A binder at this site has to cover exposed hydrophobic side chains on a β-sheet while accommodating the charged residues and backbone groups around them. The target is a carboxypeptidase regulatory-like domain-containing protein from Alcaligenaceae, and the binder is a nanobody. All structures and binding effects here are inferred by computation, not observed experimentally.

Target sequence: MMKTIRFRRSLAAMLVFGAGLSVAYADMPPVQQQGNVQFVTGGVGLDESTSMKAAEKDYSLSMVFAKRRDGQNDYTADVPVTITDSKGATVLQTTTGGPYLLVKLPPGTYKITATYDGKAMTRQATVSKGSHDRLGFEW

Starting nanobody: QLQLVESGGGLVQAGGSMRLSCAASRNVDFMYVGWHRQAPGKQRELVAKILADLPTYADSVKGRFTISRDNTKNTVYLQMNSLKVEDTAVYYCAAREGLLGRPYWGQGTQVTVSS

Modelled complex:
Amino acid sequence: MMKTIRFRRSLAAMLVFGAGLSVAYADMPPVQQQGNVQFVTGGVGLDESTSMKAAEKDYSLSMVFAKRRDGQNDYTADVPVTITDSKGATVLQTTTGGPYLLVKLPPGTYKITATYDGKAMTRQATVSKGSHDRLGFEW
Amino acid sequence: QLQLVESGGGLVQAGGSMRLSCAASRNVDFMYVGWHRQAPGKQRELVAKILADLPTYADSVKGRFTISRDNTKNTVYLQMNSLKVEDTAVYYCAAREGLLGRPYWGQGTQVTVSS
């Protein structure tokens, strides 16, 4: 009677997949959504920043925010960011939770305005299908 | 942990060109990566830095030096043109990751510009 052997192989395969997925998501900040735009912001501490760097390929646009201090780089947070499309419509308005912001945008041309300490910096990004771009902002 | 290794330094005549390399032991795409230099008897000073796609330069090197990165090699470059004797120094690569991350420094590479 050979009915018992088939069940044990199926159970082992399912357990391996479940464990791997749980570990991969523990260090990411929550994925957020405004309208059709998904985004993630954070990067406070090494574990969170490492996870966000590993995930950046899944996003159209990666942004990093810093301030100048005596020739050294100081990453910053709590940066208001507005992204508008080519028609001037706002597609994202958020405040960063750390030095990084990752955004999924459809193909198009976008204007990004980030403000730190009352000083605005505006950059432009052109998103193509399957591309990802990295932009720096520094005050 | 991140390790940074500088290379490409040496002796060059004034007016010449040289390219320094900073090889990182892992991906630095999101990091602040910069070049600092220290001449004998002087304080260490920032020369150039790059944040993602955004380069920044000290006034003394603007128009002569160019910082760039090759993320497929985890390497940041400093192209130095129109070199002057005053550019003679030990050049250090530095990087910083995350808001709370500590800075990492390479061991340095000597650049000597002769007249």

Numbering runs sequentially along each chain, without an antibody scheme. Each variant is compared with the baseline, the best design so far.

## Variant 1: K49N and L51S

In CDR2, Lys49 forms a salt bridge with target Glu138 but sits near target Arg68, while Leu51 rests on target Val64 and Gly136. The variant ranks far worse, with no reliable pose. Losing the charge pair, the hydrophobic contact or both could be responsible.

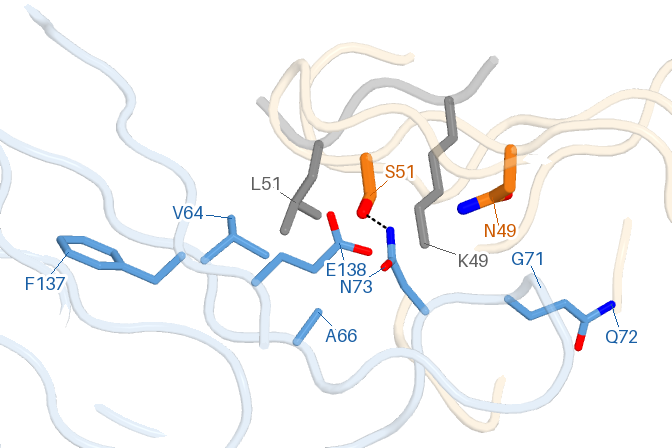
K49N and L51S near target Val64 and Glu138, with old side chains gray, new ones orange and target residues blue. Dashes in these pictures mark polar contacts in a single prediction; the text counts only contacts that most of the models share.

## Variant 2: P55I and L99S

Pro55 in CDR2 has no consistent target contact, and Leu99 in CDR3 lies against target Tyr75 and Pro99. The calculation favors this pair, which becomes the baseline.

Ile55 also lacks a steady partner, but Ser99 touches target Gln72 and hydrogen-bonds to the backbone of target Asn73. These bonds may outweigh losses elsewhere, including binder Lys49's salt bridge, though neither change is tested alone.

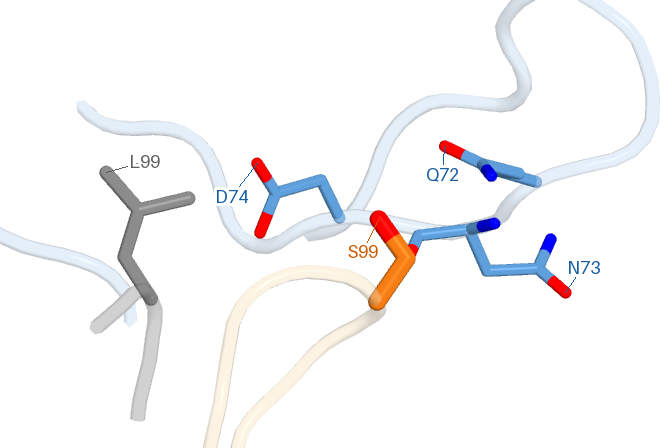
L99S near target Gln72, Asn73 and Asp74, with the old binder laid onto the new pose.

## Variant 3: L51F

Binder Leu51 now touches only target Val64. Phenylalanine here ranks worse. The ring also reaches target Ala66 and Tyr75, but binder Leu54 loses target Phe137, and binder Arg69 approaches the like-charged target Arg134. In this pose, the extra bulk may come at its neighbors' expense.

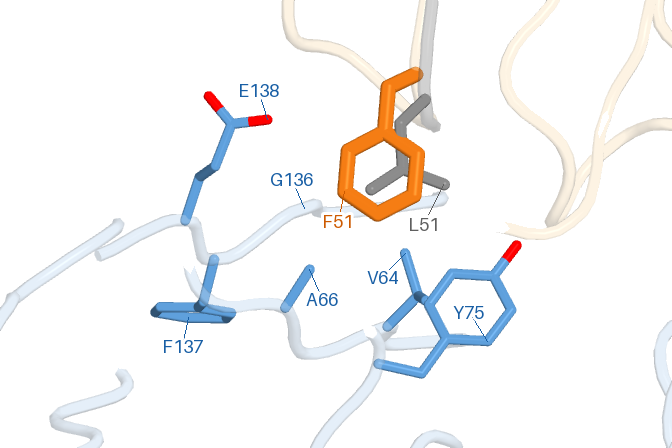
L51F beside target Val64, Ala66 and Tyr75.

## Variant 4: F30R and L51S

Phe30 in CDR1 fills a broad target patch including Lys53, Val64, Tyr100 and Leu102, and binder Leu51 shares the Val64 contact. The pair is strongly disfavored and yields no dependable complex. Both changes remove hydrophobic cover, and arginine may also be repelled by target Lys53.

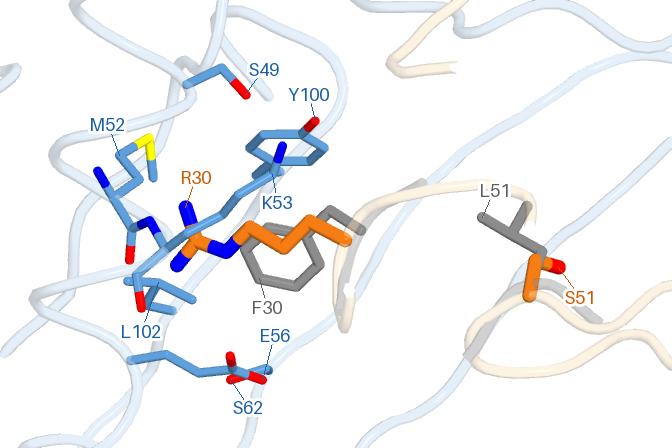
F30R and L51S laid onto the baseline pose, near target Lys53, Tyr100 and Leu102.

## Variant 5: F30I, K49S and L54S

Binder Phe30 occupies that same patch, Lys49 hydrogen-bonds to target Asn73, and Leu54 in CDR2 lies along target Gly136, Phe137 and Glu138. This combination ranks far worse and cannot be placed confidently. Shrinking three interface residues probably removes too much support.

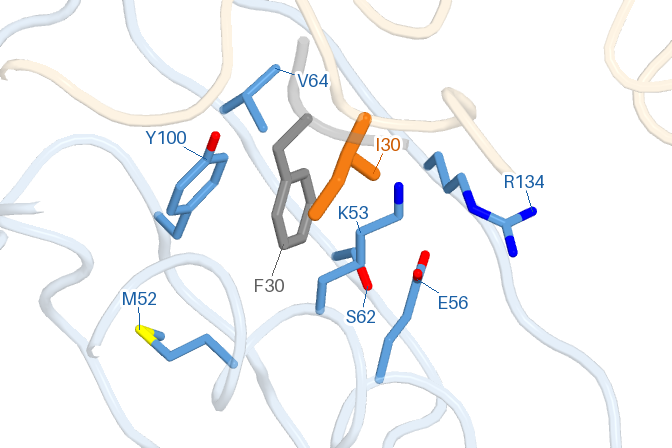
F30I among target Lys53, Val64 and Tyr100.

## Variant 6: L51F and L100G

Binder Leu51 contacts target Val64, and Leu100 in CDR3 leans on target Asp74. The result ranks worse. Phe51 again adds target Ala66 and Tyr75, while Gly100 only grazes Asp74. Binder Ser99 loses its backbone-to-backbone bond with target Asn73, suggesting a less well seated CDR3.

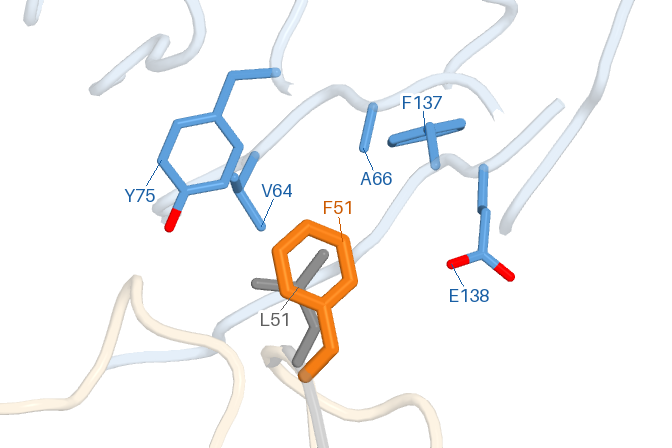
L51F with target Val64, Ala66 and Tyr75.

## Variant 7: L51F and P103L

Binder Leu51, on target Val64, is replaced along with Pro103, a CDR3 residue with no stable target contact. The calculation strongly disfavors the variant and finds no reliable pose. Since L51F alone costs less, P103L appears harmful in this background, although the contacts do not show why.

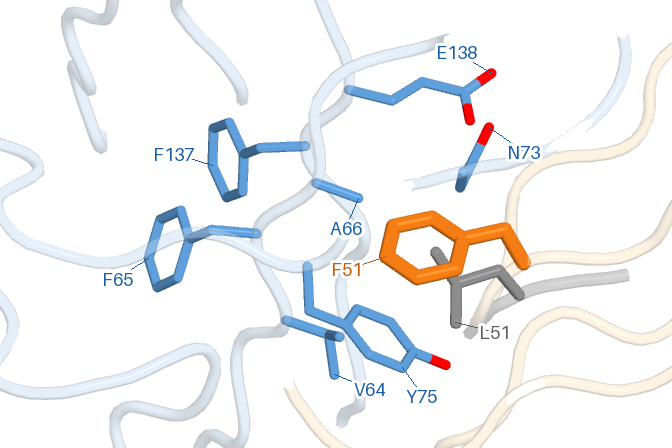
L51F near target Val64, Asn73 and Tyr75.

## Variant 8: D29N and L54H

Asp29 in CDR1 pairs with target Arg134 while lying near the like-charged target Glu56. Binder Leu54 covers the target strand from Gly136 to Glu138. The variant ranks far worse, and its placement is uncertain. Any relief of repulsion seems too small to offset losing the salt bridge, the leucine or both.

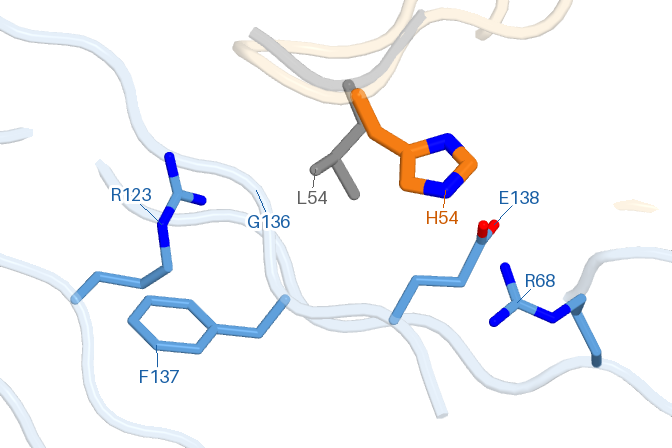
L54H laid onto the baseline pose, beside target Gly136, Phe137 and Glu138.

## Variant 9: D53L and L100H

Asp53 in CDR2 makes a salt bridge with target Arg123 and a hydrogen bond to the backbone of target Gly136. Binder Leu100 touches target Asp74. These changes are heavily disfavored, leaving no trustworthy pose. Leucine can make neither of the aspartate's polar interactions, a plausible cause, though His100 may contribute.

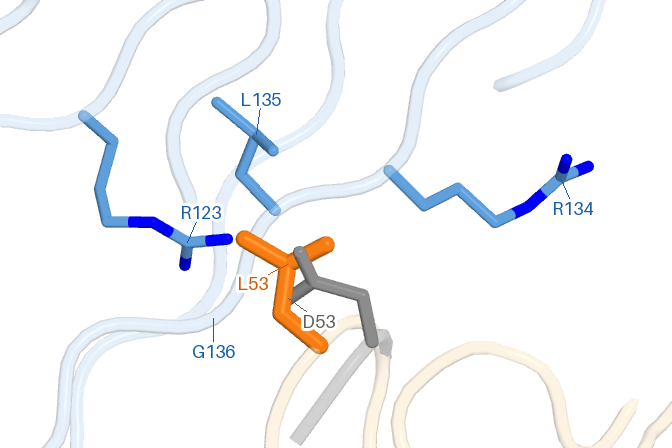
D53L laid onto the baseline pose, near target Arg123 and Gly136.

## Variant 10: M31I, L51F and L100G

Met31 in CDR1 only brushes target Lys53 and Tyr75, while binder Leu51 and Leu100 touch target Val64 and Asp74, respectively. This variant ranks better, and all three changes enter the baseline.

The pose shifts. Ile31 settles against target Val64 and Arg134, Phe51 spans target Val64, Ala66, Tyr75, Gly136 and Glu138, and Gly100 lies lightly near target Leu46. Binder Lys49 regains its salt bridge with Glu138.

Only M31I separates this from variant 6, so it makes the difference in this background. The branched side chain may support a pose that accommodates the ring.

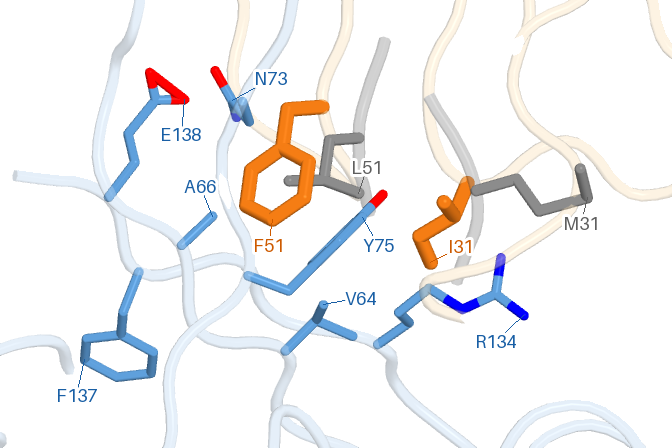
M31I and L51F with target Val64, Tyr75 and Arg134.

## Variant 11: L54Q

In the shifted pose, binder Leu54 rests on target Gly136. Glutamine ranks far worse, despite forming a hydrogen bond to that residue's backbone. A buried amide must shed water, and the new bond probably fails to repay that cost and the lost hydrophobic packing.

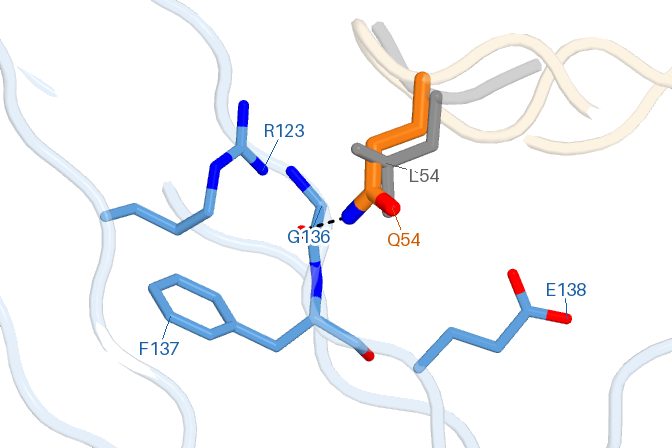
L54Q beside target Arg123 and Gly136.

## Variant 12: R96S

Arg96 in CDR3 hydrogen-bonds to the backbone of target Asn73. Serine is favored by the calculation and is carried forward. It makes only glancing contact with target Tyr75, but binder Ser99 gains a backbone hydrogen bond with target Ser49. Removing the long side chain may let the loop settle.

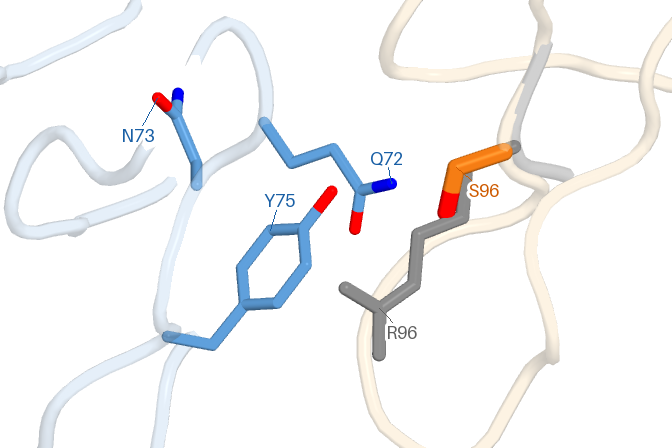
R96S near target Gln72, Asn73 and Tyr75.

## Variant 13: G101S and P103L

In CDR3, Gly101 skims target Leu46 and Pro103 now sits against target Gln72. Together the changes rank better and join the baseline.

Ser101 lightly touches both target residues, Leu103 keeps the Gln72 contact, and binder Ser96 gains a hydrogen bond to Gln72. The loop may fit more closely, but the credit cannot be divided. P103L appeared harmful in variant 7, so its effect probably depends on context.

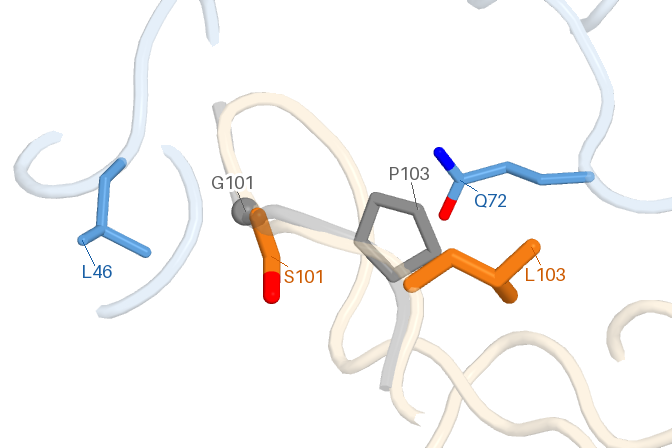
G101S and P103L with target Leu46 and Gln72.

## Variant 14: A52N and L103S

Ala52 in CDR2 contacts target Arg134, and binder Leu103 contacts target Gln72. The pair ranks far worse, with no convincing pose. Asparagine may crowd the target strand, or serine may leave CDR3 poorly supported.

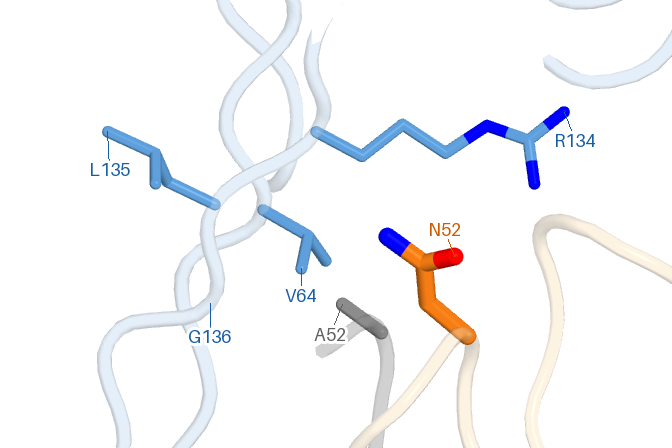
A52N beside target Arg134, Leu135 and Gly136.

## Variant 15: F51I and G100V

Binder Phe51 covers target Val64, Ala66, Asn73, Tyr75, Gly136 and Glu138, whereas Gly100 just reaches target Gly45 and Leu46. The calculation strongly disfavors the variant. Ile51 retains only Glu138, Val100 adds little, and binder Tyr32 and Ser96 lose hold of target Gln72. Losing the broad ring is a likely cause, though valine may also restrict the loop.

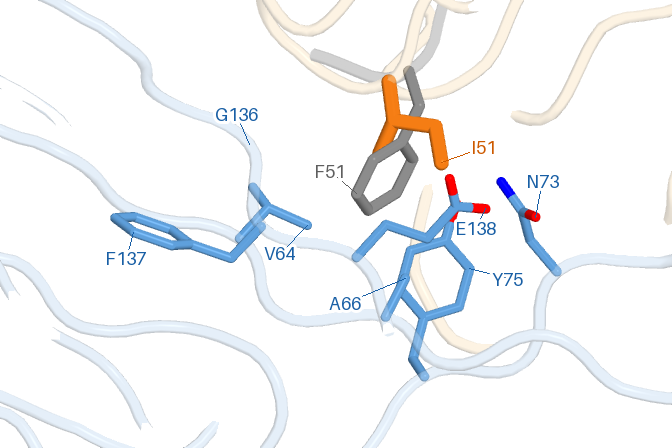
F51I among target Val64, Ala66, Tyr75 and Glu138.

## Variant 16: L54Y and G100S

Binder Leu54 lies on target Gly136 and Glu138, and Gly100 grazes target Gly45 and Leu46. This variant ranks far worse. Tyr54 contacts target Arg123, Leu135 and Gly136, Ser100 brushes target Tyr75, and binder Ile31 and Tyr32 lose contacts. The larger ring or the loss of glycine's flexibility may disturb the fit.

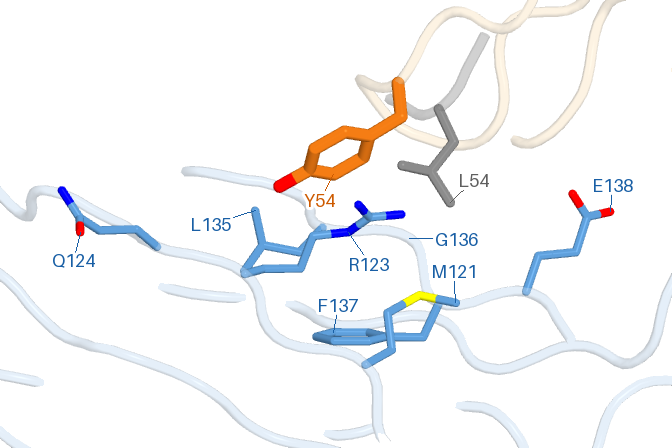
L54Y near target Arg123, Leu135 and Gly136.

## What the predictions favor

The best design is variant 13, which carries M31I, L51F, P55I, R96S, L99S, G101S, P103L and L100G. It ranks far better than the starting nanobody and has a confidently predicted interface.

Final sequence: QLQLVESGGGLVQAGGSMRLSCAASRNVDFIYVGWHRQAPGKQRELVAKIFADLITYADSVKGRFTISRDNTKNTVYLQMNSLKVEDTAVYYCAASEGSGSRLYWGQGTQVTVSS

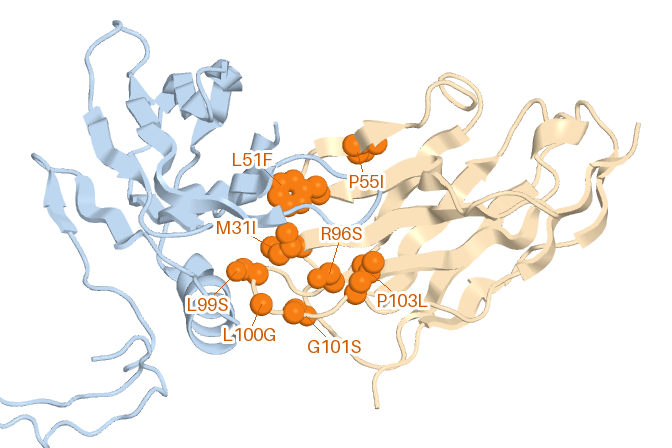
The final complex, with the target pale blue, the binder pale orange and side chains that differ from the start as orange spheres.

The predictions favor a hydrophobic center over target Val64 and Tyr75, supplied by a branched Ile31 and an aromatic Phe51 on the binder. The ring is favored only in designs that also carry Ile31. Around this center, binder Asp29, Lys49 and Asp53 pair with target Arg134, Glu138 and Arg123, respectively. A small Ala52 and an aliphatic Leu54 fit the binder against the target strand.

In CDR3, the favored design has small polar residues, with Ser96 bonding to target Gln72 and Ser99 to target Gly43 and Ser49. Binder Leu103 adds packing against Gln72.

For predicted binding, avoid making the hydrophobic center polar, replacing binder Leu54 with a polar or bulkier residue, or removing the charge partners. Most of these warnings rest on combined changes, and only L54Q is isolated. An added contact or hydrogen bond is not enough by itself, so judge each change by how the whole modelled interface responds.